# Mutating a minibinder against a putative PAS/PAC sensor protein

The binder covers a mixed surface on a putative PAS/PAC sensor protein from Geovibrionaceae: a largely hydrophobic patch of strands, a helix rich in arginine and histidine, and neighbouring loops. The binder is a helical chain of 70 residues.

Target sequence: MTDFFKQMIEKTSDGIMYVSVDGTIQYWNRGCELIFGISAKQAIGENLDIIIPERHRERHWTGFNKTARTGESAYADKMLSVPALSASGEKLVIEFSMQMIEEGGEVVGFSSIVRNITEKRGK

Starting binder: GFSSSQLDTVLSAVLVYNPGVAEFLRGLSEAERERLIERMRRELERRAEEAEDEDELLDLADRIAERLMQ

The predicted pose of the binder on its target:
Amino acid sequence: MTDFFKQMIEKTSDGIMYVSVDGTIQYWNRGCELIFGISAKQAIGENLDIIIPERHRERHWTGFNKTARTGESAYADKMLSVPALSASGEKLVIEFSMQMIEEGGEVVGFSSIVRNITEKRGK
Amino acid sequence: GFSSSQLDTVLSAVLVYNPGVAEFLRGLSEAERERLIERMRRELERRAEEAEDEDELLDLADRIAERLMQ
């Protein structure tokens, strides 16, 4: 029996990931593998830093941790674009939306839907 | 020069990579937030030639946003 939801998530070219509140990657679909050049086997268990440009990491984690603690975000459910990194360290520009995932009224992690827009912008 | 899309990316990146600005904007009404973002965009457009690349443009956008919060 085909798992309908699994196919939706694994067949899209969009990246779909899930990150726990401590920043650990817990899910990384085929779209993420294509966008970032990092396999699910390599990404799961790693910190999300692997796609964040080093100059932005400290500030990113300050905001991430605050959102995880408070359950409030200025950009949840909005489409935003930011610089990111591929496996080779090459600069990408991604467009993404982020959703807070809750259990019992507490944030337990974040899902994101991601598109690579690097070539679209470089034109 | 920088495209409109590049300016949009840089302004979006401030929200993601500058949590102080993001928190400040969250405390505003939707109308106030829209006005402040438009003000940031106009200032960034006016000063864009100070930057040689998108990294410098983002640094400039950060400074503009932090100044406008004060």

All structures and changes in binding here are computed, not measured. Each step is compared with the baseline, the best design so far.

## 1. Leucine 15 to tryptophan

Problem: Before leucine 15 to tryptophan goes on the order sheet, is it expected to hurt binding?

Solution: No, it is predicted to be essentially neutral, and the baseline stays. In the binder's first helix, Leu15 only grazes target Tyr75 and Leu80. Tryptophan rests against Tyr75, but binder Thr9 loses its hydrogen bond to target Ser81, and binder Glu54 its salt bridge to target Arg121. These changes may cancel.

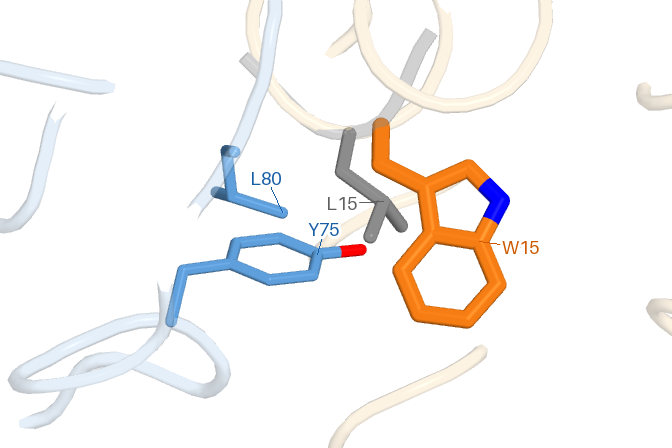
Leucine 15 to tryptophan, with the old side chain gray, the new one orange, and target Tyr75 and Leu80 blue. The close-ups each come from a single predicted structure, whose polar contacts are dashed; only those that persist from model to model count as bonds in the text.

## 2. Serine 12 to tyrosine, proline 19 to asparagine

Problem: Explain what serine 12 to tyrosine and proline 19 to asparagine together do to binding.

Solution: They impair predicted binding and are dropped. Binder Ser12 lies against target Ser81, while Pro19, in the binder's second helix, meets target Arg59, Thr62 and Gly63. The variant cannot be placed reliably, and neither mutation can be blamed alone.

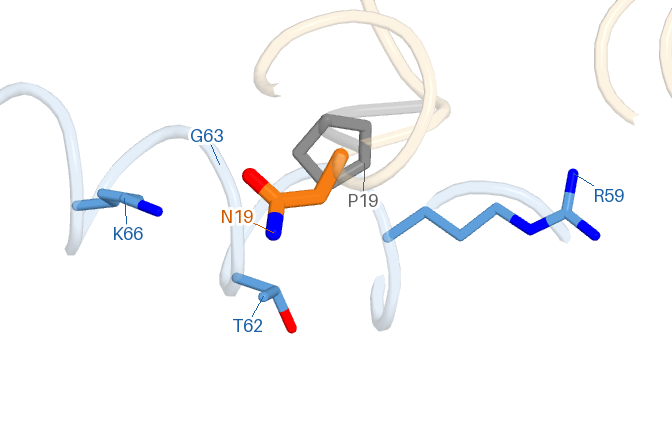
Proline 19 to asparagine, with target Arg59, Thr62, Gly63 and Lys66.

## 3. Valine 16 to alanine, arginine 26 to proline

Problem: What is the verdict on valine 16 to alanine with arginine 26 to proline?

Solution: Unfavourable, with weaker predicted binding and no dependable pose, so the baseline stands. Binder Val16 contacts target Leu80, Val82 and Phe96, and binder Arg26 contacts target Ser73 and Ala74. Alanine may underfill the hydrophobic patch, proline may disturb the second helix, or both.

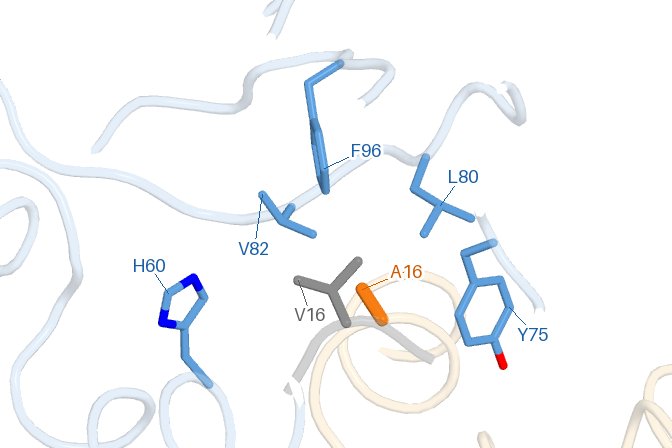
Valine 16 to alanine, with target Leu80, Val82 and Phe96.

## 4. Serine 12 to alanine

Problem: Does the serine 12 to alanine variant hold the target as well as before?

Solution: No, it is predicted to hold less well and is set aside. The binder loses a hydroxyl beside target Ser81, which may remove a useful polar interaction, though no reliable pose confirms this.

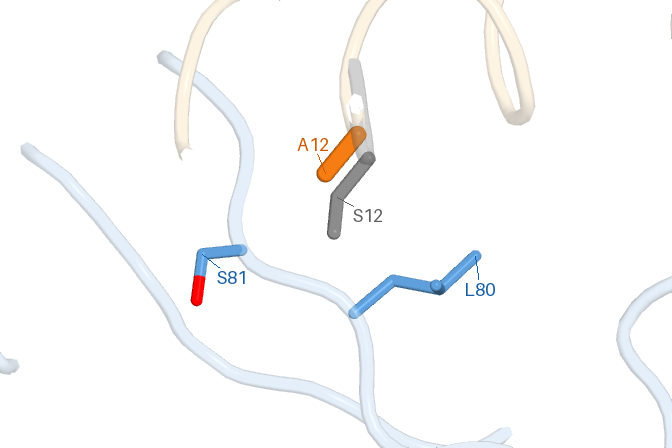
Serine 12 to alanine, with target Leu80 and Ser81.

## 5. Leucine 15 to isoleucine, valine 16 to leucine

Problem: Which way does binding move with leucine 15 to isoleucine and valine 16 to leucine?

Solution: Downward, by prediction, so neither is kept. Both binder positions face the hydrophobic patch around target Leu80. The replacements remain nonpolar, suggesting that shape matters, but their contacts are uncertain and their effects cannot be separated.

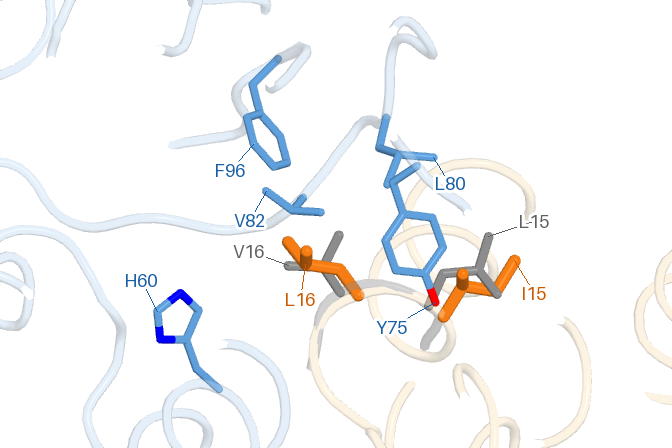
Leucine 15 to isoleucine and valine 16 to leucine, with target Tyr75, Leu80, Val82 and Phe96.

## 6. Glutamate 54 to lysine

Problem: Would ordering glutamate 54 to lysine mean giving up some binding?

Solution: Yes, modelled binding suffers, and glutamate stays. Glu54, in the binder's fourth helix, forms a salt bridge with target Arg121. Lysine probably replaces attraction with repulsion, although the variant's placement is unresolved.

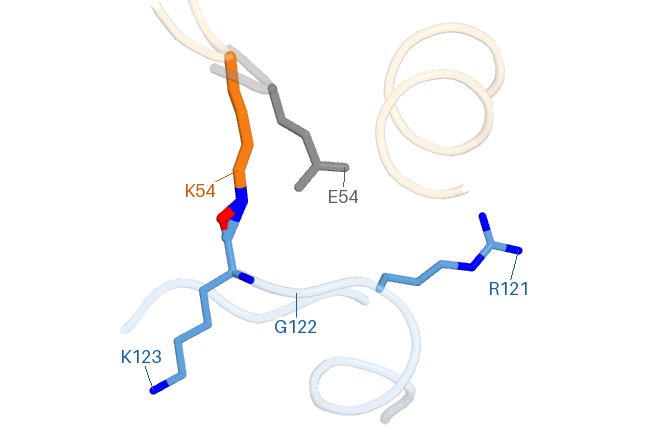
Glutamate 54 to lysine, with target Arg121 and Lys123.

## 7. Alanine 13 to valine

Problem: Explain how alanine 13 to valine affects binding.

Solution: It weakens computed binding and is discarded. Ala13, in the binder's first helix, sits against target Val82. No trustworthy pose emerges, but a branched side chain may crowd this contact or suit the helix less well.

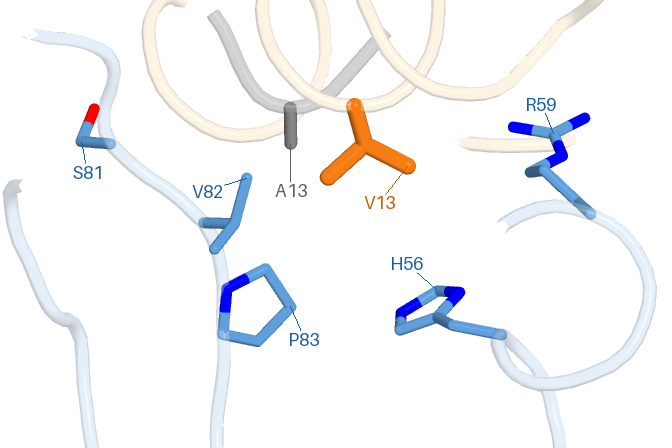
Alanine 13 to valine, with target Ser81, Val82 and Pro83.

## 8. Leucine 58 to proline

Problem: What is the verdict on leucine 58 to proline?

Solution: Unfavourable: predicted binding falls, and the baseline stands. Binder Leu58 leans on target His56. Proline lacks a backbone amide hydrogen and may distort the fourth helix, though the variant's bound structure is uncertain.

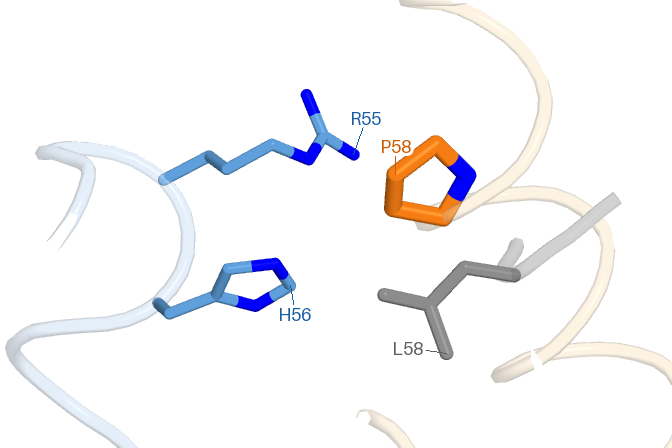
Leucine 58 to proline, with target Arg55 and His56.

## 9. Leucine 58 to valine

Problem: With leucine 58 to valine, does the binder hold on as well as before?

Solution: Yes, about as well in the prediction, so the baseline is unchanged. Without a reliable pose, it is unclear whether valine still reaches target His56. The result tentatively suggests that proline's cost comes from the backbone.

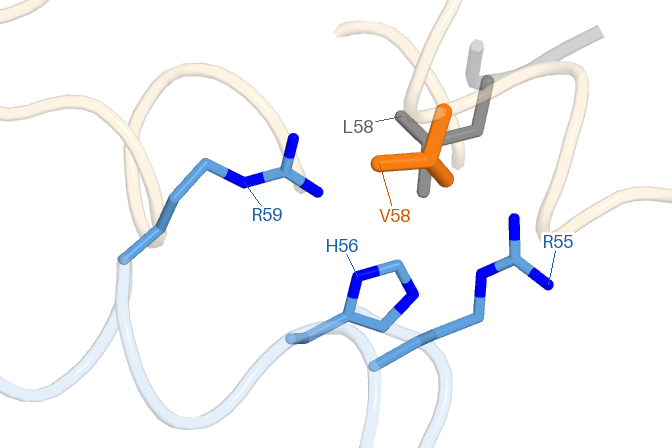
Leucine 58 to valine, with target Arg55, His56 and Arg59.

## 10. Arginine 26 to leucine

Problem: In which direction does arginine 26 to leucine move binding?

Solution: Upward, by prediction, making this the new baseline. Both side chains contact Ser73 and Ala74 in a target loop, and binder Asn18 now touches target Arg59. A nonpolar side chain may suit these small loop residues better than a charged one.

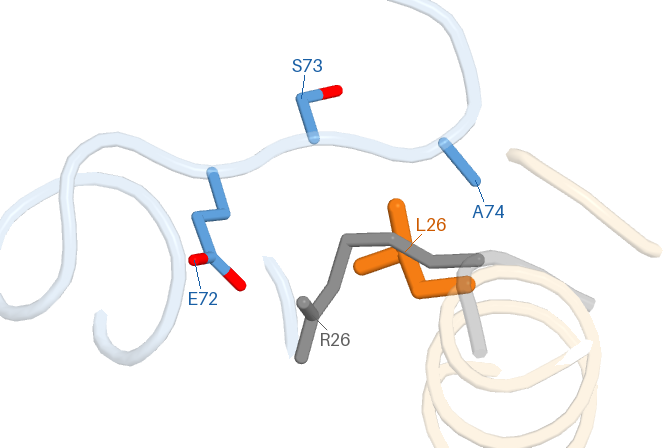
Arginine 26 to leucine, with target Glu72, Ser73 and Ala74.

## 11. Leucine 26 to glutamine

Problem: Before leucine 26 to glutamine is ordered, should any harm to binding be expected?

Solution: Yes, predicted binding suffers, so leucine remains. Glutamine still meets target Ser73 and Ala74, but binder Asn18 loses contact with target Arg59. This again suggests a preference for nonpolar packing at binder position 26.

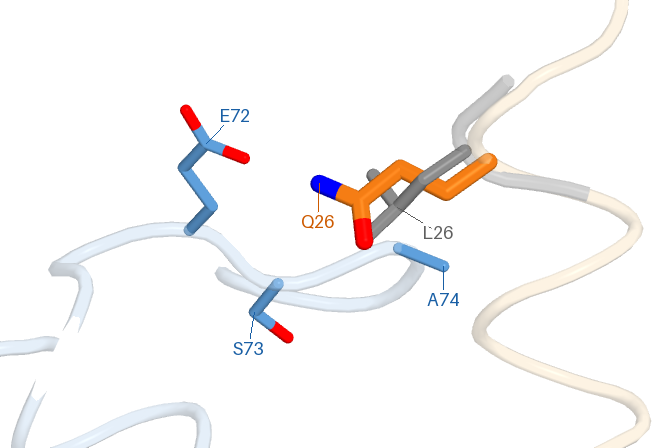
Leucine 26 to glutamine, with target Glu72, Ser73 and Ala74.

## 12. Serine 12 to glycine, glutamate 23 to aspartate

Problem: Explain what serine 12 to glycine plus glutamate 23 to aspartate does to binding.

Solution: The pair enhances predicted binding, and both join the baseline. Beforehand, binder Ser12 contacts target Leu80 and Ser81 and hydrogen-bonds to the Ser81 backbone. Glycine only brushes target Ser81 and Val82. In the binder's second helix, Asp23 keeps the salt bridge to target Lys66 and also packs against it.

The first helix's contacts shift. Binder Thr9, Ala13 and Leu15 gain target Val93, Pro83 and Leu80, respectively. Meanwhile Thr9 loses its hydrogen bond to target Ser81, Ala13 leaves target Val82, and binder Val16 leaves target Leu80. Glycine may let the helix resettle, but either mutation could supply the gain.

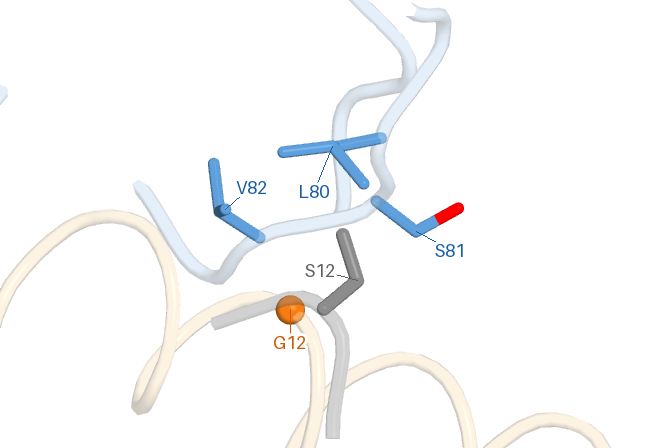
Serine 12 to glycine, with target Leu80, Ser81 and Val82.

## 13. Leucine 58 to glutamate

Problem: What is the verdict on leucine 58 to glutamate?

Solution: Neutral: computed binding is about the same, and leucine stays. Packing against target Arg55 and His56 becomes a salt bridge to the former and a hydrogen bond to the latter, perhaps an even trade. Binder Glu54 gains a salt bridge to target Arg121, while binder Glu66 loses one to target Arg59.

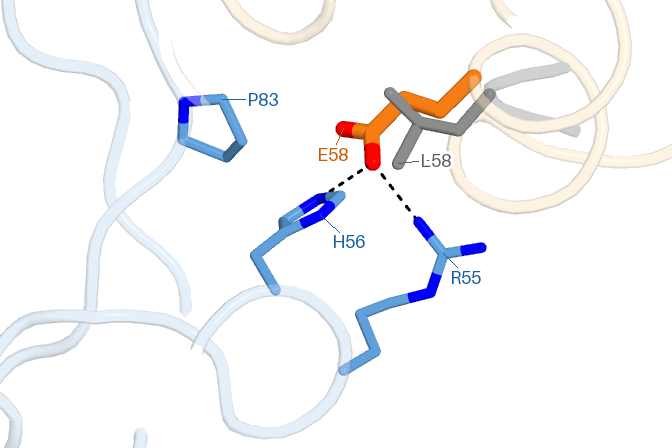
Leucine 58 to glutamate, with target Arg55, His56 and Pro83.

## 14. Leucine 15 to glutamine

Problem: Does the leucine 15 to glutamine variant hold on as well as the baseline?

Solution: Yes, it is predicted to hold even better, and it becomes the baseline. Glutamine lies against target Leu80 as leucine does. Binder Arg33 gains contact with target Ala74, and binder Glu66 loses its salt bridge to target Arg59. These contacts do not clearly explain the improvement.

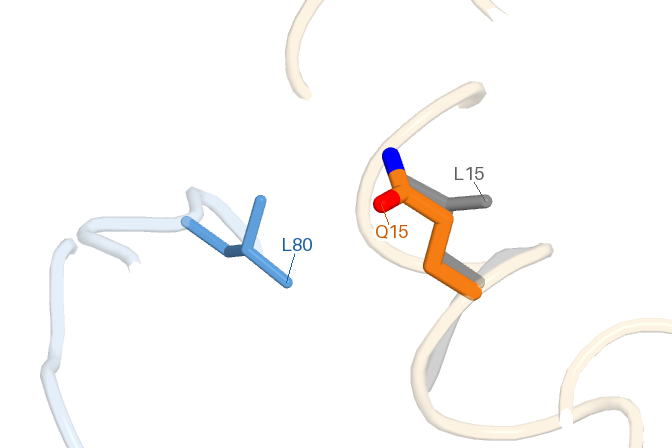
Leucine 15 to glutamine, with target Leu80.

## 15. Threonine 9 to serine

Problem: Which way does binding move with threonine 9 to serine?

Solution: Predicted binding stays roughly flat, so threonine remains. Serine keeps the first-helix contacts with target Val82 and Val93 but loses target Ser81, and binder Arg33 comes near the like-charged target Lys78. Threonine's methyl group seems dispensable.

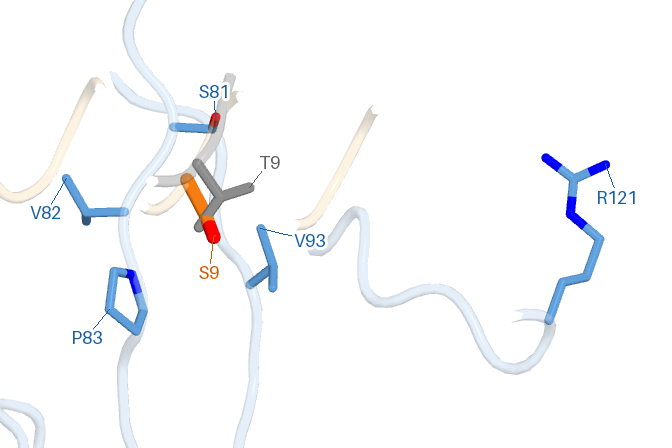
Threonine 9 to serine, with target Ser81, Val82 and Val93.

## 16. Serine 5 to alanine

Problem: If serine 5 to alanine goes on the order sheet, is binding likely to suffer?

Solution: No, the prediction is essentially neutral, and the baseline stays. Both residues touch target Arg121 from the binder's first helix, so the hydroxyl appears to add little.

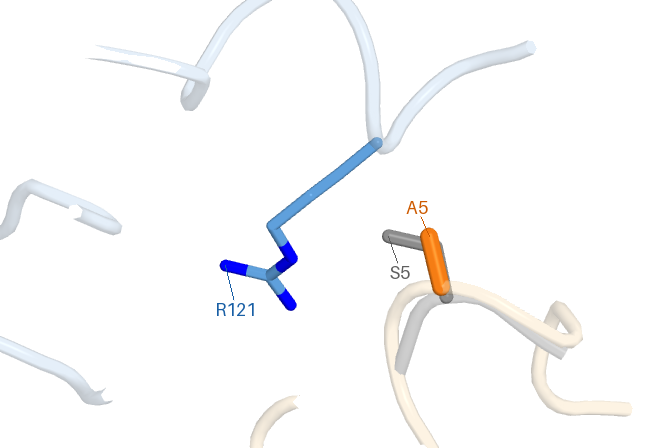
Serine 5 to alanine, with target Arg121.

## 17. Glycine 12 to leucine

Problem: Explain the effect of glycine 12 to leucine on binding.

Solution: It severely impairs predicted binding and is rejected. Binder Gly12 skims target Ser81 and Val82. Leucine probably cannot fit between helix and strand, though the variant has no dependable pose to confirm a clash.

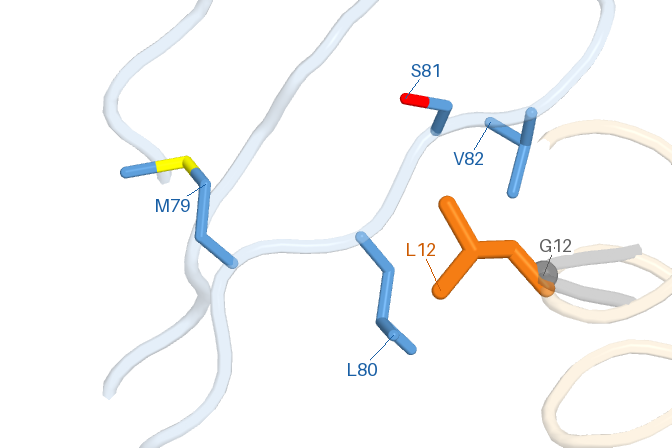
Glycine 12 to leucine, laid onto the earlier design's pose, with target Leu80, Ser81 and Val82.

## What this target wants from a binder

The best design comes from step 14 and is predicted to bind far better than the start. It carries serine 12 to glycine, leucine 15 to glutamine, glutamate 23 to aspartate and arginine 26 to leucine.

Final binder: GFSSSQLDTVLGAVQVYNPGVADFLLGLSEAERERLIERMRRELERRAEEAEDEDELLDLADRIAERLMQ

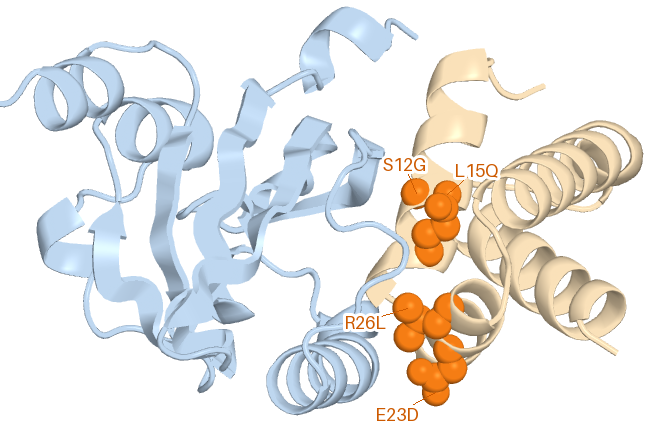
The final complex, with the target pale blue, the binder pale orange and the side chains that differ from the start as orange spheres.

The predictions favour a first helix that fits closely against the target's strands. Binder Val16 meets target Tyr75, Val82 and Phe96. Binder Tyr17, never mutated here, lies among target Ile52, His56, His60, Val82 and Pro83 and hydrogen-bonds to the Pro83 backbone. Nearby, the favoured binder residues are alanine at 13, glutamine at 15 and glycine at 12, the last introduced only alongside Asp23. Against the target loop from Glu72 to Ala74, nonpolar leucine is favoured at binder position 26.

Acidic binder residues match the target's positive charges in the model: Asp23 pairs with Lys66, Glu30 with Lys78, Glu54 with Arg121, Asp55 and Asp59 with Arg55, and Asp62 with Arg59.

Binder positions 5 and 9 tolerate the small substitutions tried, and 58 accepts glutamate or, less certainly, valine. The predictions disfavour alanine and especially leucine at 12, valine at 13, arginine or glutamine at 26, lysine at 54 and proline at 58.